Interviewer: The target is an HTH MarR-type domain-containing protein from Streptosporangiales: MTRGAQTRPGQGRARAYHRDVTTPSSAEPAVWRTLLRAQVLISRRLQALLLAEHDLALGSYEVLRHLGESPNGKLRMNDLADRVLLSRSGLTRLVDRMQREGLVARASCASDARGLFAVLTPAGRARLDAATPTYQQAVREYLLSRLDQDDLEQFGVILDKLADEPACVP

The starting binder is a nanobody: EVQLVESGGGLVQPGGSLTLSCAASGFTFSSYTMAWYRQAPGKKRELVAFIDPDDDTAYMDSVKGRFTISRDNAKNSVYLQMNSLRAEDTAVYYCAAYHLPSGKLSWGQGTLVTVSS

A model of the two together, with the target as the first chain:
Amino acid sequence: MTRGAQTRPGQGRARAYHRDVTTPSSAEPAVWRTLLRAQVLISRRLQALLLAEHDLALGSYEVLRHLGESPNGKLRMNDLADRVLLSRSGLTRLVDRMQREGLVARASCASDARGLFAVLTPAGRARLDAATPTYQQAVREYLLSRLDQDDLEQFGVILDKLADEPACVP
Amino acid sequence: EVQLVESGGGLVQPGGSLTLSCAASGFTFSSYTMAWYRQAPGKKRELVAFIDPDDDTAYMDSVKGRFTISRDNAKNSVYLQMNSLRAEDTAVYYCAAYHLPSGKLSWGQGTLVTVSS
Repeated sequence: MTRGAQTRPGQGRARAYHRDVTTPSSAEPAVWRTLLRAQVLISRRLQALLLAEHDLALGSYEVLRHLGESPNGKLRMNDLADRVLLSRSGLTRLVDRMQREGLVARASCASDARGLFAVLTPAGRARLDAATPTYQQAVREYLLSRLDQDDLEQFGVILDKLADEPACVP
Repeated sequence: EVQLVESGGGLVQPGGSLTLSCAASGFTFSSYTMAWYRQAPGKKRELVAFIDPDDDTAYMDSVKGRFTISRDNAKNSVYLQMNSLRAEDTAVYYCAAYHLPSGKLSWGQGTLVTVSS
């Protein structure tokens, strides 16, 4: 009940009055478009710096980083796809290219022949370590240095409201 | 200190078989990823196969179905069984020990495999 709701006297059980849940906001489209634009601009700057200094695309760096952060340097292909925010087919093409470059390998799971891991190679680890200072400086320059401490805390709170963590499989 | 000693290389005819062995010492063998690399003349060293602490394995496409990597943690050893050998498998084969958390990679001295008629 909703917009246009008239007050209807409820009798018998002081029923909670229905609130009009319509929430007009003229800022909603601009905020959404600004979020999308900020993400694109930041990603383009990260991509340009990583290519210029390390001949490494941002997507490739993100694969290396997620593998390097995992306990055994490996992730199942579906898990990696979720973390780098790519479709499975998009990830497969990226991993194929990275495998040809020696940065990542595919491993078969010993306990599940259908299970496939992407695995960080020694060459991939070396590229990750070399590129990480560039990545960190770029993130600091384009995202973090523009926010004071209060901004950063509030930004984190806002982003947590927007992002759902994937359900974990036990 | 990490030490890796390969053995088992030699001359073999096309279609033949060879088993490479690598004896390891100086580290906690069961916690390392063990690998075989190879380097043909004029080519870059390339990953052939690895086996990690969970016994998960990976192979380069050209050797899948022909080569098998295995490890024996009791003997601190890793093996590469090479079957259906081809001329393009001719290379120096290197054992490598890779400690993923630190990113450190250690190499053996290499053992030559020559596949020739």

How does it sit?

Designer: Numbering each chain sequentially, its CDR2 lies along the target's strands: Phe50 rests on target Ala105 and Val119, while Asp52, Asp54 and Asp56 form salt bridges with target Lys74. CDR3 reaches target Asn72, Gly73, Pro122 and Arg125. These structures, and every verdict on binding, are computed rather than measured.

Interviewer: Take phenylalanine in place of Leu100 and asparagine in place of Gly103. The leucine touches target Asn72 and Gly73; the glycine grazes Arg125.

Designer: That ranks far better and becomes the baseline. Phe100 keeps those contacts and a backbone hydrogen bond to target Arg125, adding Gly68, while Asn103 lies against Arg125. Fuller packing probably helps, though neither mutation is isolated.

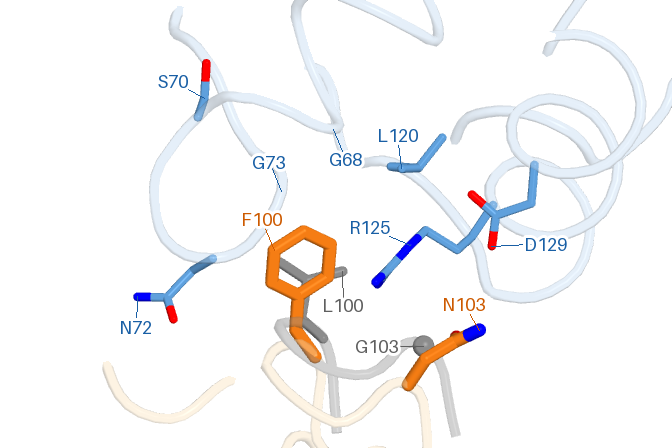
Phenylalanine at 100 and asparagine at 103 near target Asn72 and Arg125, with old side chains gray, new ones orange and target residues blue. Dashes in these pictures mark polar contacts in a single prediction; only those that persist from model to model count as bonds in the text.

Interviewer: What about serine in place of Asp55, which skims target Ala110, and leucine in place of Phe100?

Designer: It ranks worse. Leu100 misses target Gly68 and Gly73, while Ser55 stays peripheral, suggesting the ring covers this patch better.

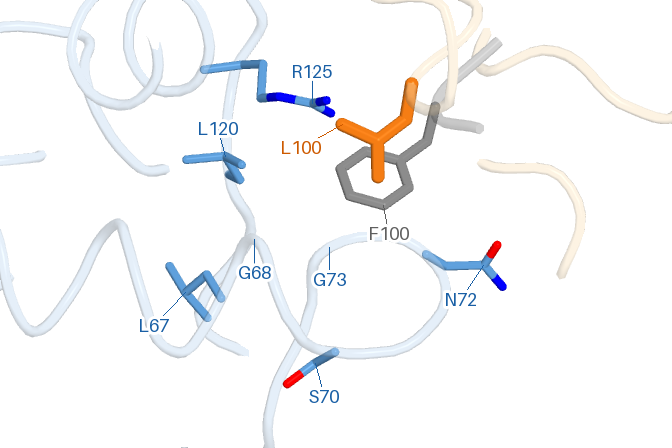
Leucine at 100 near target Gly68, Asn72 and Gly73.

Interviewer: And glutamine in place of Asp56, leucine in place of Thr57 and histidine in place of Phe100? The originals meet target Lys74, Ser108 and Gly68, respectively.

Designer: Far worse. Leu57 keeps a backbone bond to target Ser108 and His100 hydrogen-bonds to target Asn72, but Gln56 loses the salt bridge. That loss and a more polar ring may both hurt.

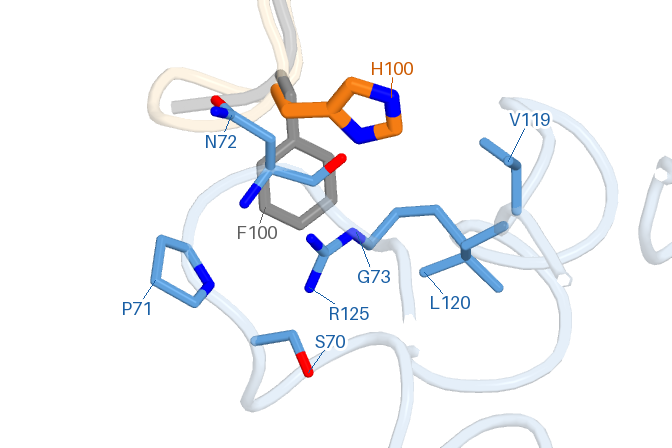
Histidine at 100 near target Asn72, Gly73 and Leu120.

Interviewer: Consider glycine in place of the peripheral Asp55, and aspartate in place of Asn103, which rests on target Arg125.

Designer: This ranks lower. Asp103 still touches Arg125 but sits near target Asp129, so charge repulsion is plausible.

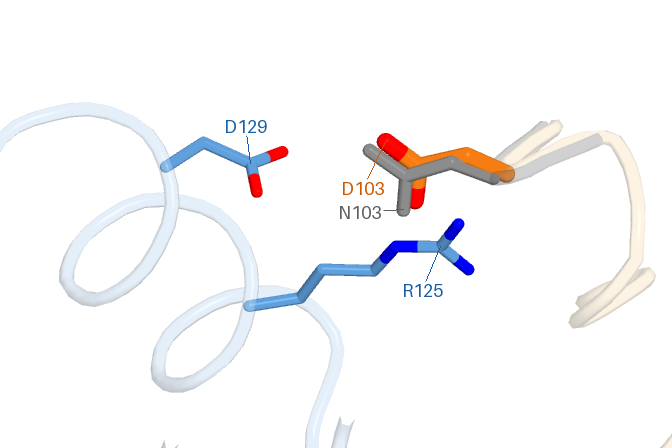
Aspartate at 103 near target Arg125 and Asp129.

Interviewer: Proline in place of Phe50, leucine in place of Asp55 and glycine in place of Tyr98? Phe50 covers target Ala105, Ala107 and Val119; Tyr98 meets target Pro122.

Designer: The variant ranks far lower, with no reliable placement on the target. Removing two rings probably strips away packing, and proline may distort the nanobody's strand.

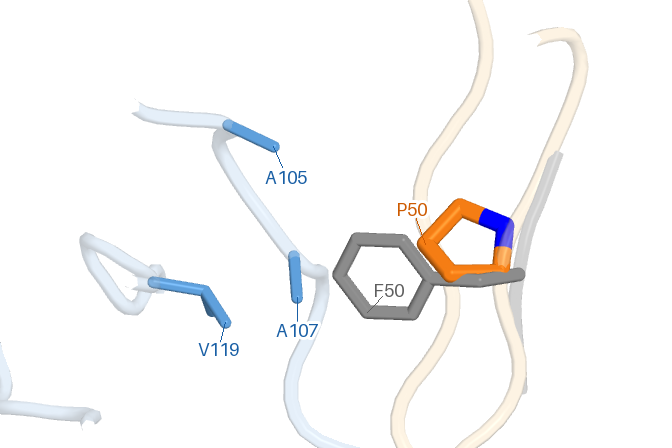
Proline at 50, overlaid on the baseline pose, near target Ala105, Ala107 and Val119.

Interviewer: How about valine in place of Asp52, isoleucine in place of Tyr98 and threonine in place of Phe100, at contacts with target Lys74, Pro122 and Asn72?

Designer: A much weaker binder is expected, and its pose is uncertain. Losing a charge partner and two aromatic surfaces could explain it.

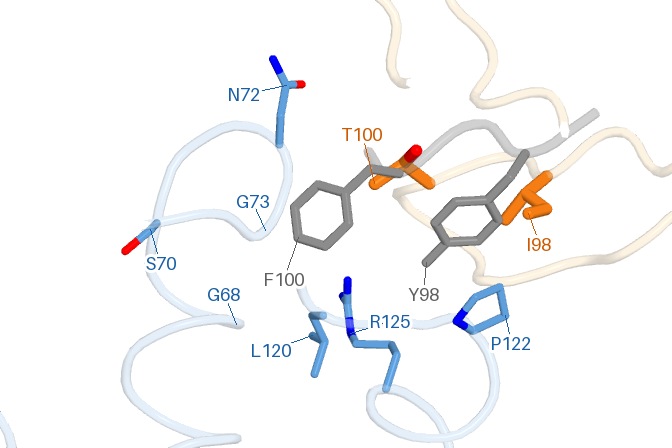
Threonine at 100 and isoleucine at 98 near target Asn72 and Pro122.

Interviewer: Suppose we have glutamine in place of both Phe100 and Asn103, which lie against the target's Asn72 loop and Arg125.

Designer: That ranks far worse, without a dependable pose. A flexible amide may be a poor substitute for the flat ring.

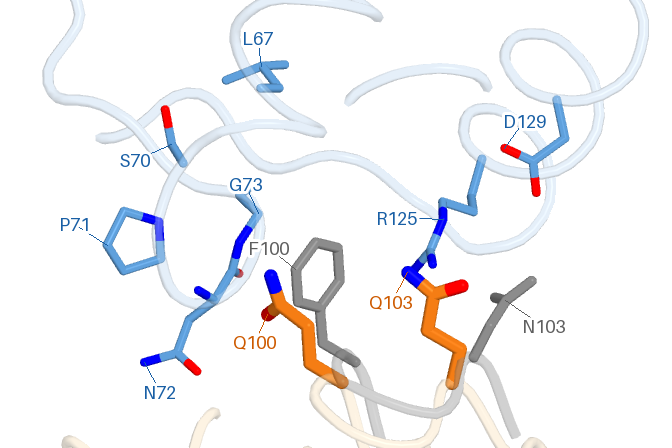
Glutamines at 100 and 103, overlaid on the baseline pose, near target Asn72 and Arg125.

Interviewer: Leucine in place of Tyr98 and tryptophan in place of Asn103, the neighbours of target Pro122 and Arg125?

Designer: It ranks far lower. No clear arrangement emerges, so contacts cannot say which mutation matters.

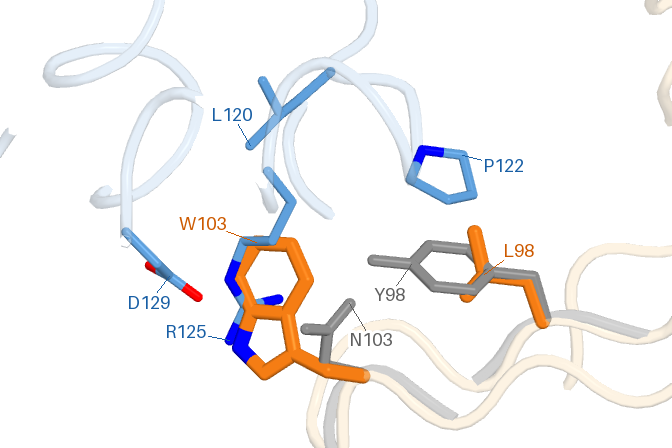
Leucine at 98 and tryptophan at 103, overlaid on the baseline pose, near target Pro122 and Arg125.

Interviewer: What of glutamate in place of Asp56, which pairs with target Lys74, and asparagine in place of Ala58, which touches target Ala107?

Designer: This is expected to be a weaker binder. Glu56 lies along target Ser108, Cys109 and Phe117 without the salt bridge, and Asn58 bonds to the backbone of target Arg106. The longer acid apparently fits differently despite its identical charge.

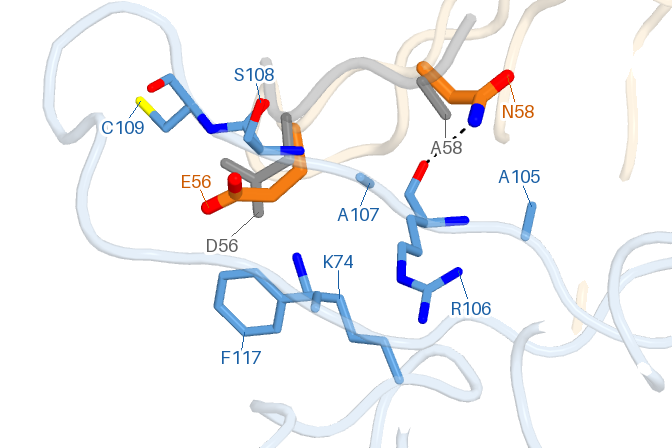
Glutamate at 56 and asparagine at 58 near target Lys74, Arg106 and Cys109.

Interviewer: Take glycine in place of Asp55, arginine in place of Tyr98 and serine in place of Asn103, beside target Ala110, Pro122 and Arg125.

Designer: The combination ranks far worse and cannot be placed with confidence. Arginine might be unwelcome so near the target's positive Arg125.

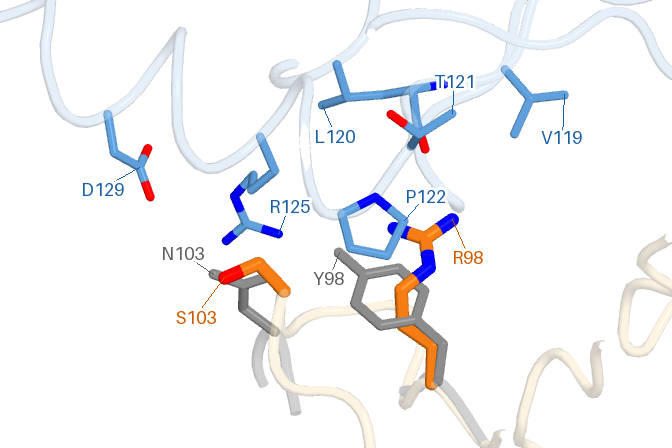
Arginine at 98 and serine at 103, overlaid on the baseline pose, near target Pro122 and Arg125.

Interviewer: Methionine in place of Asp56, and aspartate in place of Tyr59? Asp56 contacts target Lys74, Cys109, Ala110 and Phe117; Tyr59 has no consistent partner.

Designer: It ranks higher, and both mutations enter the baseline. Met56 gives up the salt bridge and spreads over target Ala107, Ser108, Cys109 and Phe117, a largely nonpolar patch that plausibly suits it. Asp59 finds no lasting contact, though nanobody Met60 and Asp61 now reach target Ala105 and Gln99.

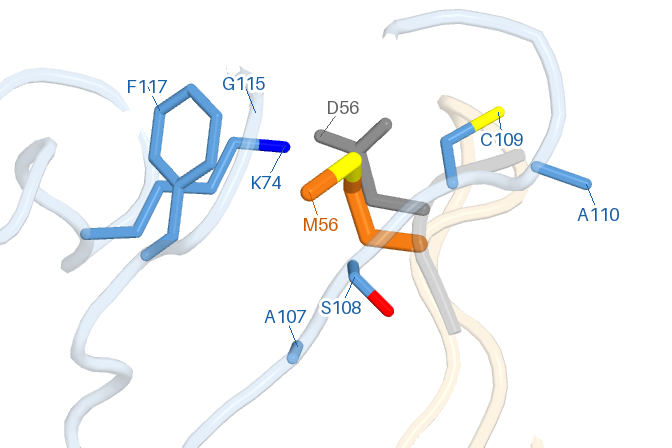
Methionine at 56 near target Ala107, Cys109 and Phe117.

Interviewer: And tryptophan in place of Asp52, partner of target Lys74, with valine in place of Leu105, now only brushing target Pro122?

Designer: That ranks far lower. Trp52 loses the salt bridge and occupies target Val119, while nanobody Phe50 leaves the strands for target Thr121 and Pro122. Val105 also meets Pro122. The bulky ring seems to shift the interface.

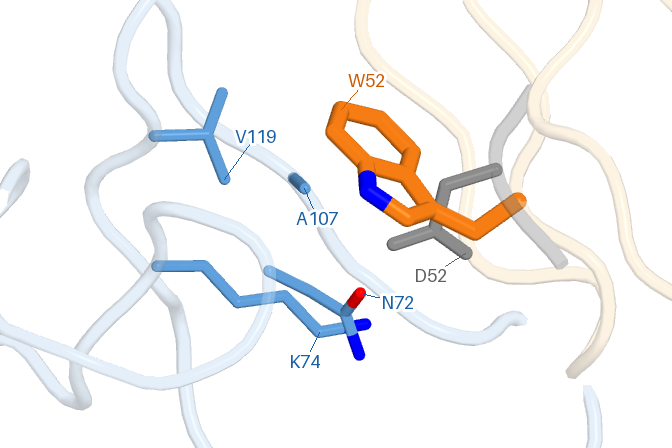
Tryptophan at 52 near target Lys74 and Val119.

Interviewer: Consider glutamate in place of Asp52, isoleucine in place of Asp55 and histidine in place of Asn103. The originals pair with target Lys74, skim Ser108 and Cys109, and touch Arg125.

Designer: Predicted binding is much weaker, with no trustworthy pose. Position 52 may need aspartate's short reach, but the other mutations cloud that inference.

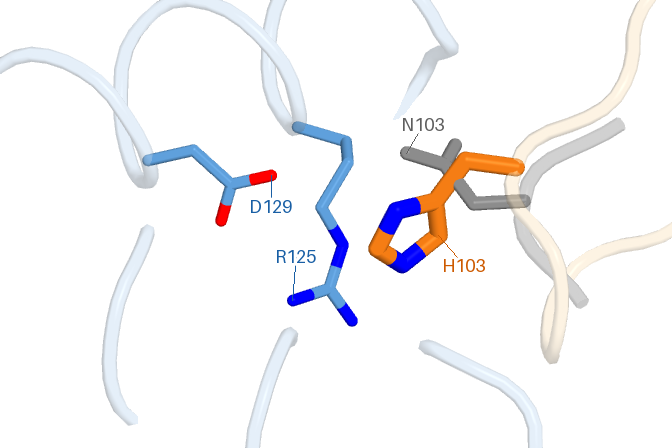
Histidine at 103 near target Arg125 and Asp129.

Interviewer: Phenylalanine in place of Met56, on the target's Phe117 patch, and glutamate in place of Asn103, against target Arg125?

Designer: This ranks far worse, and its placement is unresolved. The rigid ring may fit poorly, or the acid may repel target Asp129.

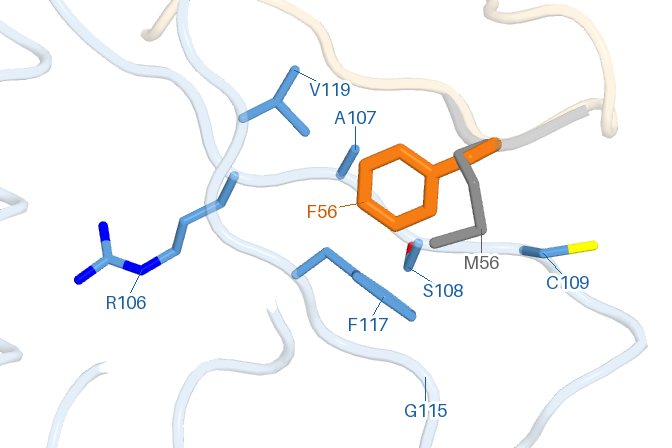
Phenylalanine at 56, overlaid on the baseline pose, near target Cys109 and Phe117.

Interviewer: What about tyrosine in place of the peripheral Asp55, and serine in place of Tyr98, which covers target Pro122 and now hydrogen-bonds to Arg125?

Designer: It falls far below the baseline, lacking a convincing pose. Serine is probably too short to supply either of Tyr98's contacts.

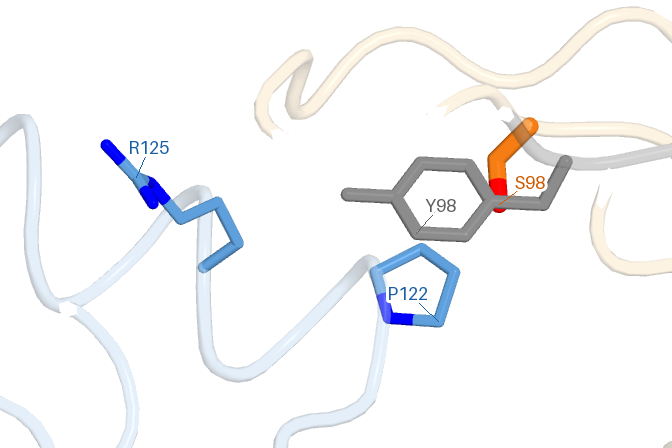
Serine at 98 near target Pro122 and Arg125.

Interviewer: Then valine in place of Met56 and methionine in place of Tyr98, over target Phe117 and Pro122 respectively?

Designer: The pair ranks lower. Val56 touches target Lys74 but misses Ser108 and Cys109; Met98 keeps target Pro122 but loses the Arg125 bond. Shorter reach and the missing hydroxyl could each contribute.

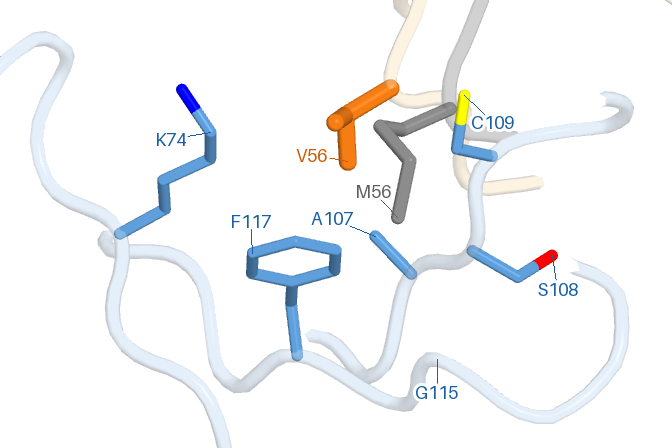
Valine at 56 near target Lys74, Ala107 and Phe117.

Interviewer: Threonine in place of Ser31, leucine in place of Met56 and glycine in place of Asn103? Ser31 has no regular contact; the others meet target Phe117 and Arg125.

Designer: It ranks about the same, so the baseline stays. Leu56 covers methionine's patch plus target Lys74, while Gly103 hardly reaches target Arg125. Leucine seems an adequate substitute, and Asn103 may be dispensable.

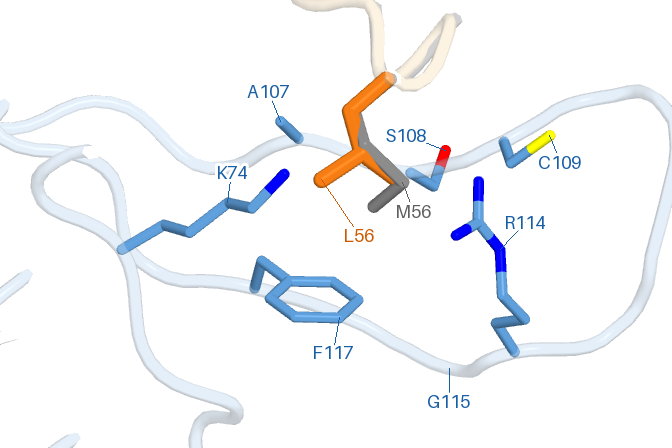
Leucine at 56 near target Lys74, Cys109 and Phe117.

Interviewer: How about isoleucine in place of Thr57, glycine in place of Ala58 and tyrosine in place of Asp59? Thr57 shares a backbone bond with target Ser108, Ala58 touches target Ala107, and Asp59 lacks a steady partner.

Designer: That ranks better, and all three are kept. Ile57 preserves the backbone bond, while Gly58 and Tyr59 only graze the target. Nanobody Leu105 regains target Pro122, but the binder's Met60 and Asp61 contacts disappear. These contacts do not clearly explain the gain.

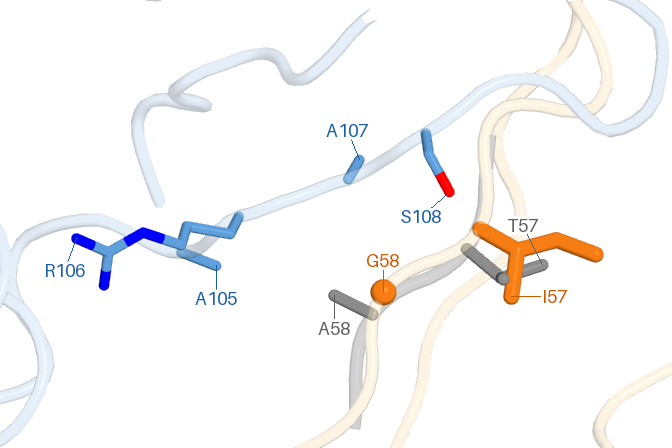
Isoleucine at 57 and glycine at 58 near target Arg106, Ala107 and Ser108.

Interviewer: Which design ranks highest overall?

Designer: That one, far above the start, from which it differs by Met56, Ile57, Gly58, Phe100 and Asn103. Its interface is confidently predicted, and its sequence is: EVQLVESGGGLVQPGGSLTLSCAASGFTFSSYTMAWYRQAPGKKRELVAFIDPDDMIGYMDSVKGRFTISRDNAKNSVYLQMNSLRAEDTAVYYCAAYHFPSNKLSWGQGTLVTVSS

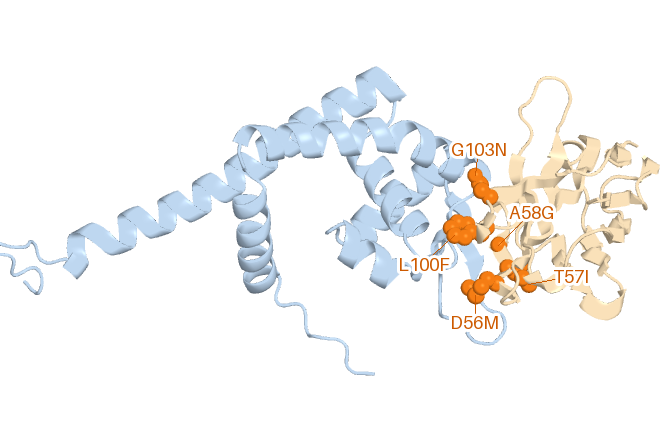
The final complex, target pale blue and binder pale orange, with side chains that differ from the start as orange spheres.

Interviewer: So what does this target want from a binder?

Designer: In CDR2, the predictions favor Phe50 over the target's nonpolar strand surface, aspartates at 52 and 54 for target Lys74, and a flexible hydrophobic residue at 56, methionine or perhaps leucine, against target Cys109 and Phe117. Position 57 pairs its backbone with target Ser108, and 58 is best kept small.

In CDR3, they favor tyrosine at 98 for target Pro122 and Arg125, and phenylalanine at 100 against the target's Asn72 loop. They disfavor replacing these aromatics or Asp52, and putting an acid at 103 near target Asp129. Because the mutations come in groups, each single-position preference remains an inference.